Designing a nanobody against a Bacteroidota response regulatory domain

The target is a response regulatory domain-containing protein from Bacteroidota: MKKGKVILIVDDNLNFVDRMISLLEEEANISHTVVATDFEEAKIQLNLENPDVVLLDINLPGKNGIEILKHIREKNYQCEVIMITNHFDEYYRQQCFDLGAKHFIDKSNDFGKVPSIIRESAVAN

The starting binder is a nanobody (VHH): QVQLQESGGGLVQAGGSLRLSCAASGNSYSLRLMGWYRQAPGKEREFVAAITSDGNTEYADSVKGRFTISRDNAKNTVYLQMNSLKPEDTAVYYCASLSRRYWGQGTQVTVSS

Structure prediction before any mutation:
């Protein structure tokens, strides 16, 4: 039986995380969401949950979100990465796309667009 | 809301065994990924073990082969069987819901040499 998508949210702002979970809970194409607030938690969730989509903040305590993106590429996890950040920095934007991120979106202005981005991010059938 | 209550901590000799329990309540989503963290004095909290509702597990390298995480979904209870304990395992052990990042109050484990 095919289940909906598993979403990993990587962000240390728990108020933002709670708002995102509430937004995504209404989506029929999402099986569940899981949360990591730093690099080590993200590694645990990637191994245990095999997420289909990762919503990834750059600004994290310790190793930043770009280190997580590098880890995803190095380990060949089969997930789509959507970068979510409070401001656009062309250096980070280009670096993230070079590392295989599919989207780079504004945390404040594009919050409401995340469900549609996930719906358009079809798993290879 | 999620409520987590640890029990089973105590004092044990090196080489001994201890079994921790975590009674949990919450919705199935919040209890999907459960685990244990520990914190020794003066150190940051560190991951020990995690288990999904489907029974998939992950362990920190420092405890592999000695600790076993399990769960009883009917009782919403997670267990940590700790064997071959070392003084380095001395810490406060916290039960956690990793799906929503809730923590218990912690239970002290002390391993004497």
């Amino acid at each position: 039986m095919k289940k909906g998508k598993v979403i990993l949210i990587v962000d240390d702002n728990l108020n933002f995380v709670d708002r995102m979970i509430s937004l995504l809970e209404e989506e029929a194409n999402i099986s569940h969401t899981v949360v990591a607030t730093d690099f080590e938690e993200a590694k645990i969730q990637l191994n245990l949950e095999n997420p289909d989509v990762v919503l990834l903040d750059i600004n994290l305590p310790g190793k930043n979100g770009i280190e997580i993106l590098k880890h995803i590429r190095e380990k060949n996890y089969q997930c789509e990465v959507i970068m979510i950040t409070n401001h656009f920095d062309e250096y980070y934007r280009q670096q993230c796309f070079d590392l295989g991120a599919k989207h780079f979106i504004d945390k404040s202005n594009d919050f409401g667009k995340v469900p549609s981005i996930i719906r358009e991010s079809a798993v290879a059938n | 809301q999620v409520q987590l209550q640890e029990s089973g901590g105590g004092l044990v000799q090196a080489g001994g065994s201890l079994r921790l329990s975590c009674a949990a309540s919450g919705n199935s989503y919040s209890l999907r990924l459960m685990g244990w963290y520990r914190q020794a004095p003066g150190k940051e909290r560190e991951f020990v073990a995690a288990i999904t509702s489907d029974g998939n597990t992950e362990y920190a390298d420092s405890v592999k082969g000695r600790f076993t995480i399990s769960r009883d979904n009917a009782k919403n209870t997670v267990y940590l069987q700790m064997n071959s304990l070392k003084p380095e395992d001395t810490a406060v052990y916290y039960c956690a819901s990793l799906s929503r990042r809730y923590w218990g109050q912690g239970t002290q484990v002390t391993v004497s040499s």

Residues are numbered sequentially along each chain, not by an antibody scheme, and belong to the binder unless marked as the target's. Every structure and binding outcome here is computed, not measured.

The starting design uses all three CDR loops. In CDR1, Y29 lies against target H32 and T33 and hydrogen-bonds to the latter, while R32 bonds to target H32 and forms a salt bridge with target E49. Framework F47 meets target I44, and T52 and E58 of CDR2 rest on target L48. In CDR3, the L98 backbone bonds to target Q45, R100 leans on target I21, and R101 lies over target T37 and pairs with target E41. Each mutant is built on and compared with the reference, the best design so far, beginning with this one.

Does R100E+R101L do anything to predicted binding?

Prediction: Yes, it weakens it. The mutations remove the CDR3 arginines that meet target I21, T37 and E41, and the mutant has no reliable placement. Losing positive charge and adding negative charge may be costly on an acidic surface, but the two effects cannot be separated.

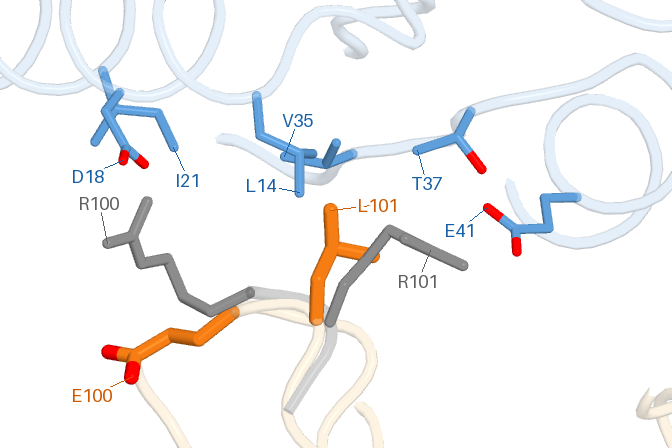
R100E+R101L, with old side chains in gray, new ones in orange, and target residues, including D18, I21, T37 and E41, in blue. Each close-up shows one of several predicted models, with close polar atoms joined by dashes; the text counts only contacts that most of the models share.

Were the binder to carry A50N+T52H, how would it fare against the reference?

Prediction: Likely worse. In CDR2, A50 grazes target L48 and T52 rests on it. Larger polar side chains might crowd that leucine, though without a dependable model of the complex this is a guess.

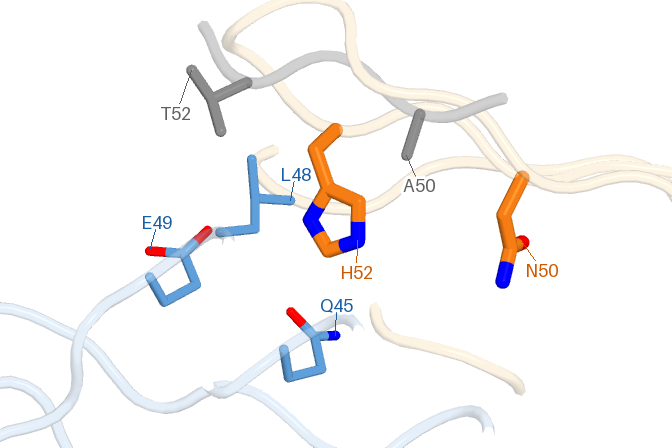
A50N+T52H with target Q45, L48 and E49.

What would you expect T57E+E58Y to do to binding strength?

Prediction: Probably nothing. Position 57 gives up a faint contact with target L48, and position 58 moves from that leucine to target I44. The binder shifts, bringing L33 against target I44 and creating a backbone bond between S99 and target V35, but Y29 loses its hold on target T33. Gains and losses seem to cancel, and the reference stays.

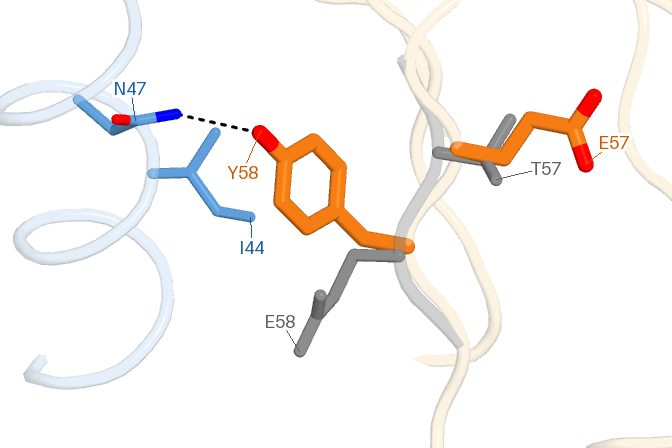
T57E+E58Y near target I44 and N47, with the old binder laid onto the new pose.

Does L33M+R101K change predicted binding at all?

Prediction: Yes, it weakens it. L33 in CDR1 only brushes target Q45, L48 and E49, and lysine keeps the charge with which R101 pairs with target E41. Both changes look conservative, yet no convincing pose emerges, and the contacts do not say why.

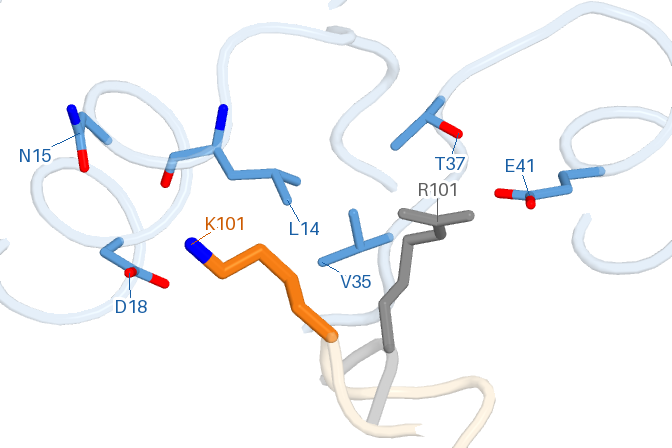
R101K near target T37 and E41, with the mutant laid onto the earlier design's pose.

How would a binder carrying Y29L+L33F+E58Q+S99R fare?

Prediction: Likely worse than the reference. Leucine cannot make Y29's hydrogen bonds to target T33, and Q58 removes a charge beside target L48. F33 and R99 add bulk where contact was light, the latter by target V34 and V35. The mutant's placement is uncertain, and no single mutation can be blamed.

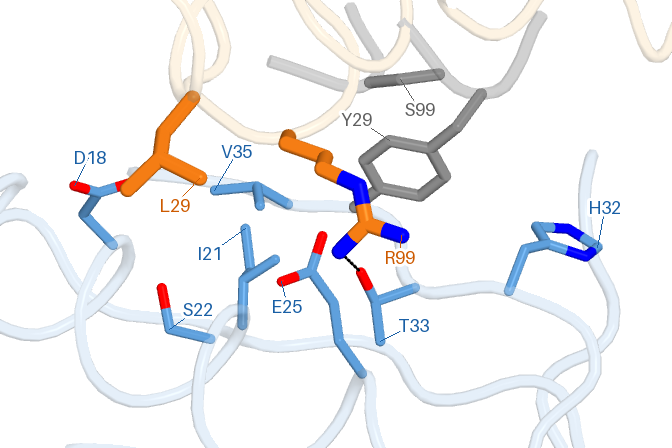
Y29L and S99R with target I21, E25, H32, T33 and V35.

What should R32Y+L98T do to binding strength, if anything?

Prediction: Probably weaken it. Tyrosine cannot keep R32's salt bridge to target E49. L98 bonds to target Q45 through its backbone, which threonine could also do, although a branched side chain might reshape CDR3. There is no trustworthy pose to check this against.

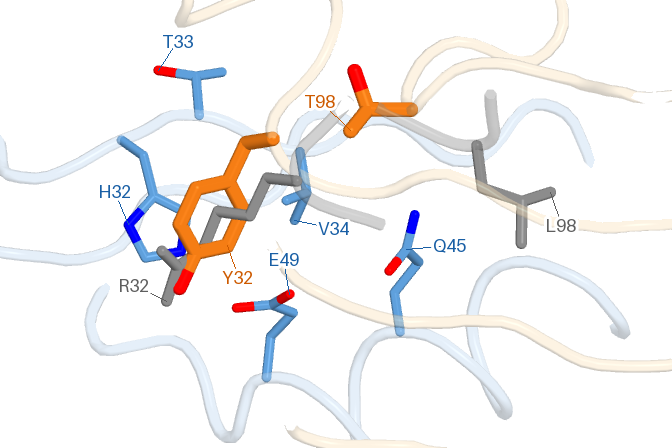
R32Y+L98T with target H32, V34, Q45 and E49.

Does Y29R+R32Y have any effect on predicted binding?

Prediction: Not really, it's neutral. R29 trades the tyrosine's contacts at target H32 and T33 for hydrogen bonds to the backbone of target E25 and I30. Y32 lies against target H32 and E49 without the old polar bonds, and L33 gains target V34. The salt bridge thus looks dispensable here, which casts some suspicion on L98T in the previous mutant. The starting design remains the reference.

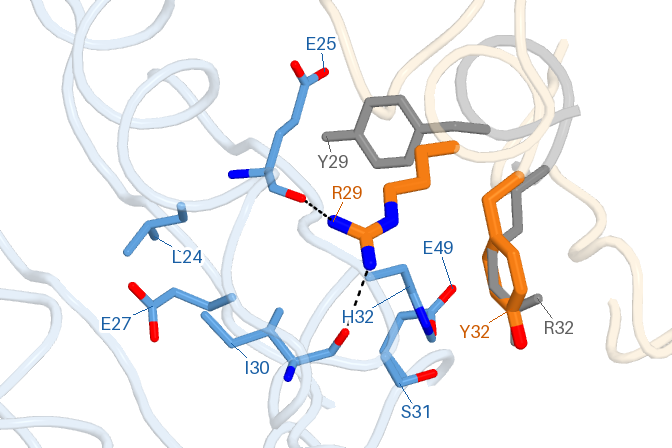
Y29R+R32Y with target E25, I30, H32 and E49.

Were the binder to carry R32K+A50P+N56K+R101L, how would it fare?

Prediction: Likely far better, and this mutant becomes the reference. L101 gives up the salt bridge to target E41 and settles among target L14, V17, V35 and T37, a largely nonpolar patch that should suit leucine. P50 presses against target I44 and L48, where alanine only grazed the latter. K32 keeps touching target H32 without arginine's polar bonds, and K56, like the asparagine, skims target L48.

The binder also shifts. Y29 reaches target E25 but loses its bond to the backbone of target T33, L33 meets target V34, and E58 meets target I44. Better nonpolar burial is a plausible cause of the gain, though the mutations share the credit. R101L also appeared in the first mutant, so its companions evidently matter.

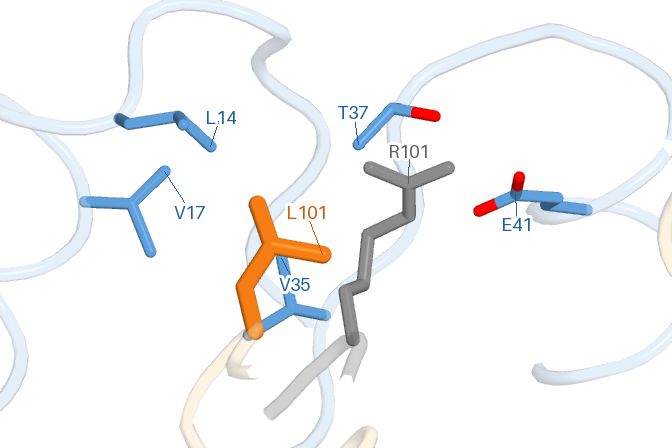
R101L with target L14, V17, V35, T37 and E41.

What would you expect of binding strength after L33I+S99Y?

Prediction: Probably a large drop. In the reference, L33 touches target V34, and S99 hydrogen-bonds with target T33 through the backbones of both. A tyrosine ring may not fit so close to that strand, and isoleucine branches differently from leucine, but the mutant cannot be placed well enough to tell which matters.

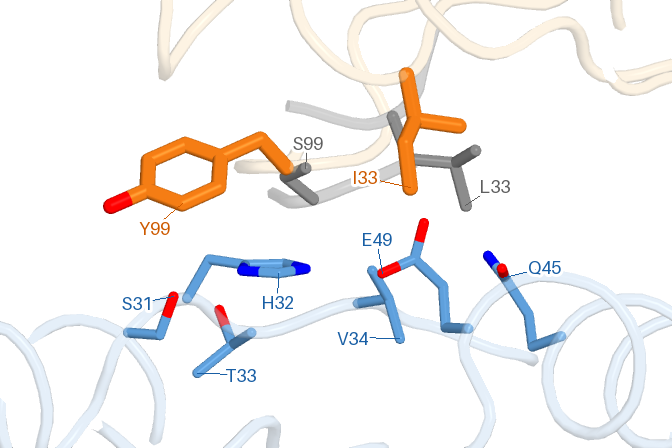
L33I+S99Y with target H32, T33, V34 and E49.

Does L33W+L98Y do anything to predicted binding?

Prediction: Yes, it weakens it greatly. L33 sits on target V34, and L98 now makes a backbone-to-backbone bond with neighboring target V35. Large rings at both positions could hold the binder away from this strand, although the modelling settles on no clear arrangement.

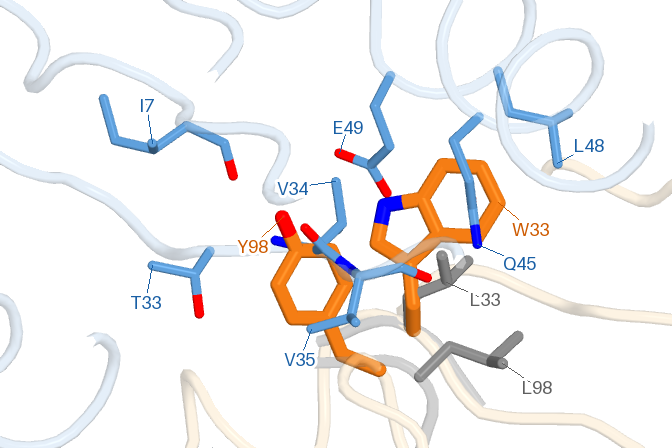
L33W+L98Y near target V34, V35, Q45 and E49, with the mutant laid onto the earlier design's pose.

How would the binder fare with Y29I+L101W?

Prediction: Likely far worse than the reference. Isoleucine lacks the reach of Y29, which spans target E25, H32 and T33. Tryptophan may be too big for the leucine's niche around target L14 and V35. Either could explain why no credible pose is found.

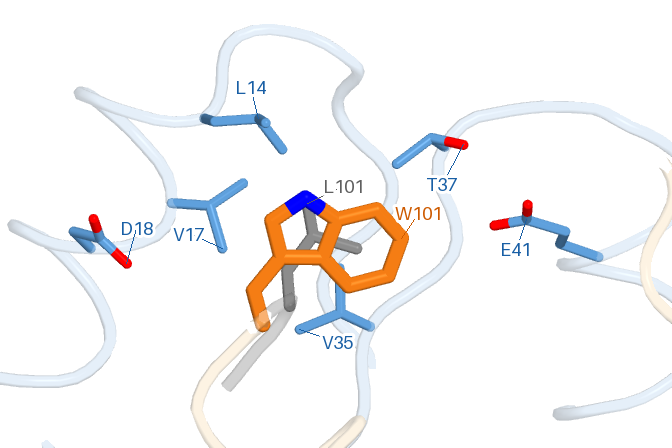
L101W with target L14, V17, V35 and T37.

What should L33V+T52N do to binding strength?

Prediction: Probably strengthen it greatly, so this becomes the reference. V33 keeps the contact with target V34 and adds target E49. Where T52 only skimmed target L48 and E49, N52 lies against the leucine and hydrogen-bonds to both its backbone and the glutamate. K56 also closes on target L48 and bonds to the backbone of target N47. The smaller valine may let CDR2 approach, while the asparagine amide supplies donors for the oxygens at this helix end.

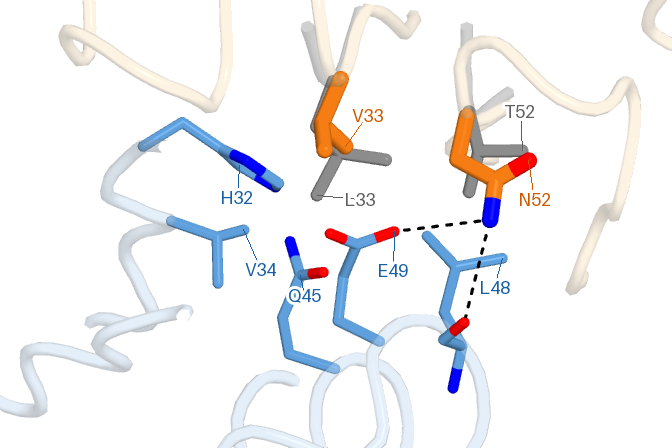
L33V+T52N with target V34, L48 and E49.

Does K32R+V33L+K56E+L98M alter predicted binding?

Prediction: Yes, it weakens it greatly. R32 regains its hydrogen bond to target H32 and its salt bridge to target E49, but the binder shifts. L33 meets target Q45 instead of V34 and E49, E56 loses the bond to target N47, and M98 loses the backbone bond to target V35. N52 no longer rests on target L48, Y37 loses a bond to target E41, and Y29 exchanges target S31 for I21. The salt bridge apparently cannot pay for so much disruption.

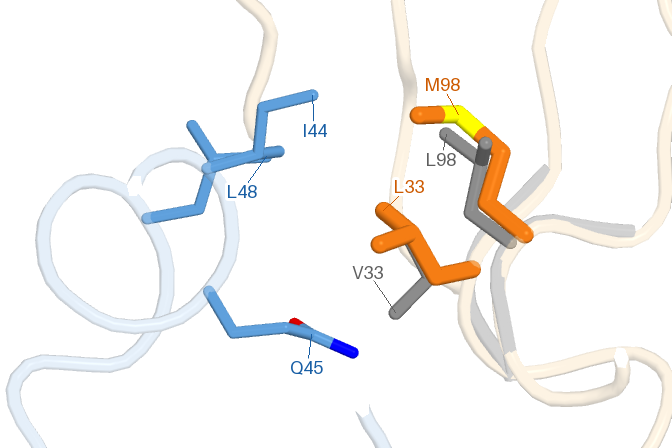
V33L and L98M near target I44, Q45 and L48, with the old binder laid onto the new pose.

Were the binder to carry E58W+R100I, how would it fare?

Prediction: Likely better, making this the new reference. W58 touches target I44 but not L48, whereas the glutamate touched both. I100 stays on target I21 and gives up the salt bridges that R100 makes in the previous reference with target D18 and E25. P50 also loses target I44, and S99 loses its bond to the backbone of target T33. The lost contacts cannot explain a gain, but covering the target's isoleucines with nonpolar groups in place of charged ones might.

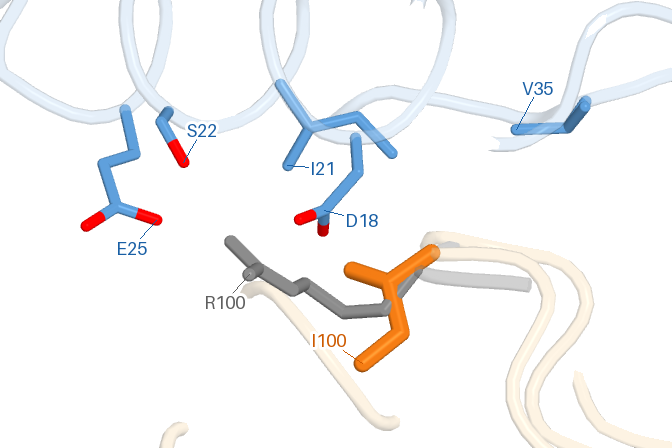
R100I with target D18, I21 and E25.

What would you expect N52T+W58E to do to binding strength?

Prediction: Probably weaken it greatly. Both mutations restore starting residues. T52 still touches target L48 but lacks the asparagine's hydrogen bonds to that residue and to target E49. E58 meets target I44 and L48 and bonds to target N47, while Y29 bonds to target T33 and P50 regains target I44. These additions do not compensate, suggesting that N52's bonds, W58's nonpolar surface or both are valuable.

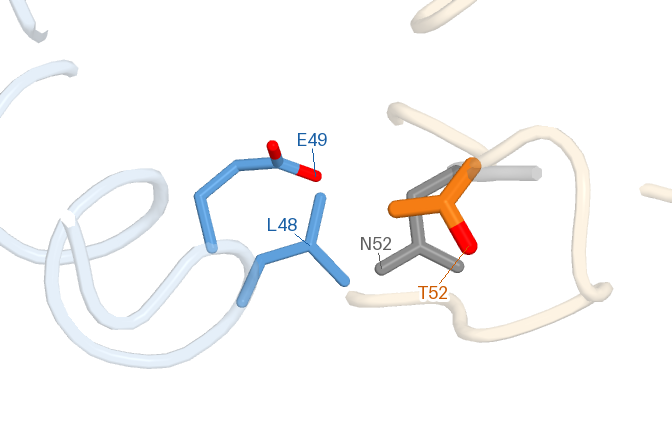
N52T with target L48 and E49.

Does Y29F+S99R make any difference to predicted binding?

Prediction: Yes, it weakens it greatly, leaving no dependable pose. Phenylalanine keeps the ring that Y29 lays across target E25, S31, H32 and T33. Arginine is a much bigger change for S99, whose backbone bonds to target T33. Crowding at 99 would fit the earlier arginine and tyrosine mutants, though none tests that position alone.

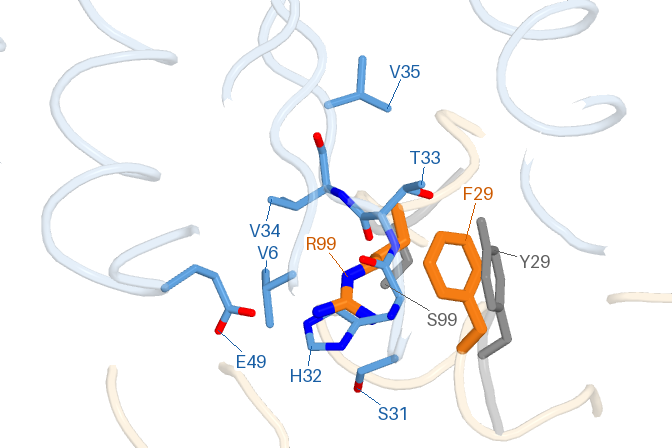
Y29F+S99R near target S31, H32, T33 and V35, with the mutant laid onto the earlier design's pose.

How would a binder with V33T+S99A fare?

Prediction: Likely worse than the reference. A99 preserves the backbone bond to target T33. The binder's new T33 keeps valine's contacts with target V34 and E49 and adds a hydrogen bond to the glutamate. However, N52 loses its own bond to target E49, and L101 loses target L14. The new hydroxyl may simply compete with N52 for a partner.

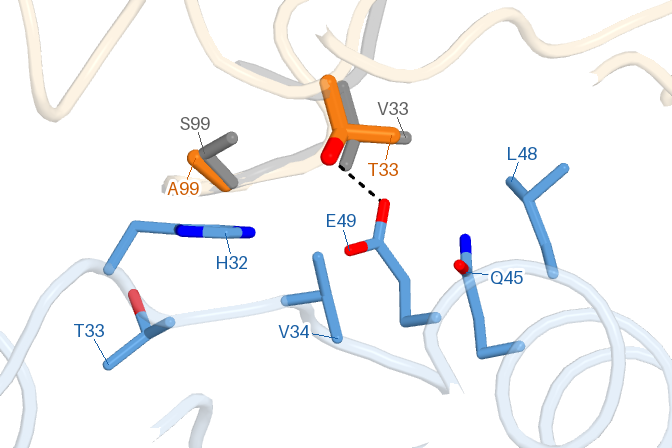
V33T+S99A with target T33, V34, L48 and E49.

What should Y29R+L98F do to binding strength, if anything?

Prediction: Probably nothing. R29 replaces the tyrosine's ring contacts with hydrogen bonds to the backbone of target E25, E27, I30 and S31. F98 keeps the backbone bond to target V35, and S99 regains its bond to the backbone of target T33. Position 29 again seems to accept either way of gripping the target. The reference is unchanged.

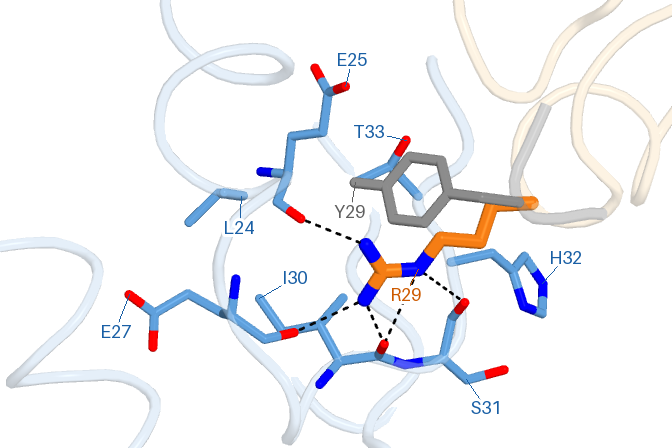
Y29R with target E25, E27, I30 and S31.

Does V33L+L98F do anything to predicted binding?

Prediction: Yes, it weakens it greatly. F98 again holds its bond to target V35. L33 keeps target V34 and E49 and also reaches target L48, while N52 loses both its packing and its hydrogen bond there. Because L98F is tolerated alongside Y29R, the likelier cause is the longer leucine displacing N52.

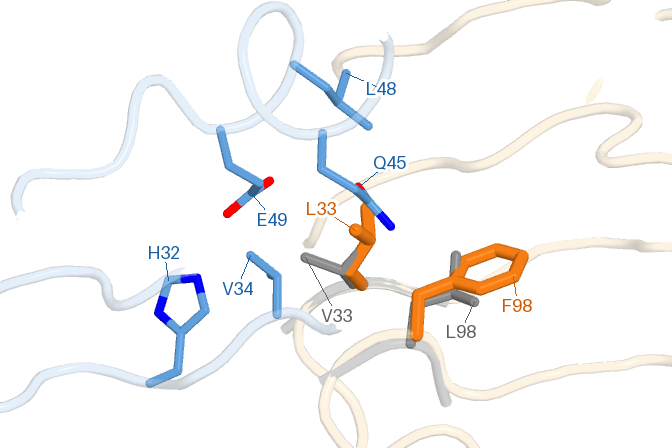
V33L+L98F with target V34, Q45, L48 and E49.

The best design overall carries R32K+L33V+A50P+T52N+N56K+E58W+R100I+R101L. It is predicted to bind far better than the start, with a confidently modelled interface: QVQLQESGGGLVQAGGSLRLSCAASGNSYSLKVMGWYRQAPGKEREFVAPINSDGKTWYADSVKGRFTISRDNAKNTVYLQMNSLKPEDTAVYYCASLSILYWGQGTQVTVSS

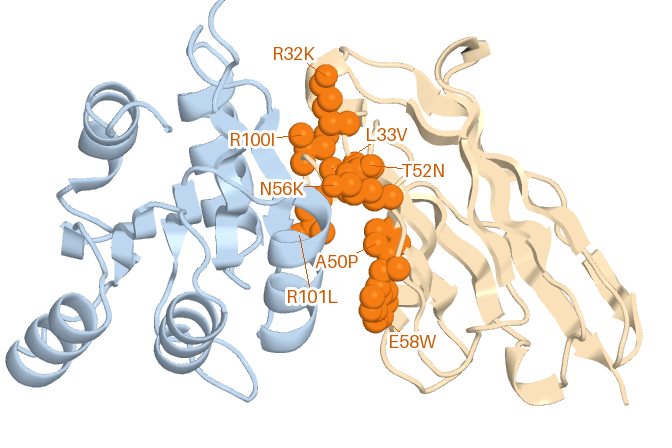
The whole final complex, with the target in pale blue, the binder in pale orange, and side chains that differ from the start as orange spheres.

For this target, the predictions favor nonpolar cover on both sides of a hydrogen-bonded strand. CDR3 runs along that strand, with the backbones of L98 and S99 bonding to target V35 and T33. On one side, medium aliphatic residues suit the surface, with I100 on target I21 and L101 on target L14 and V35. On the other, F47 and W58 cover target I44, while P50 and K56 rest on target L48.

They also favor a compact nonpolar valine at 33, against target V34 and E49, together with an asparagine at 52 that can bond to target E49 and the backbone of target L48. Around target H32, the requirements look looser: lysine serves at 32, and tyrosine or arginine at 29.

The changes to avoid appear to be larger or polar residues at 33, bulk at 99, tryptophan at 101, and anything that pulls N52 off its partners, although each of these is inferred from combined mutations. Salt bridges are a poor guide despite the target's acidic surface, since the favored design gives up those at 32, 100 and 101.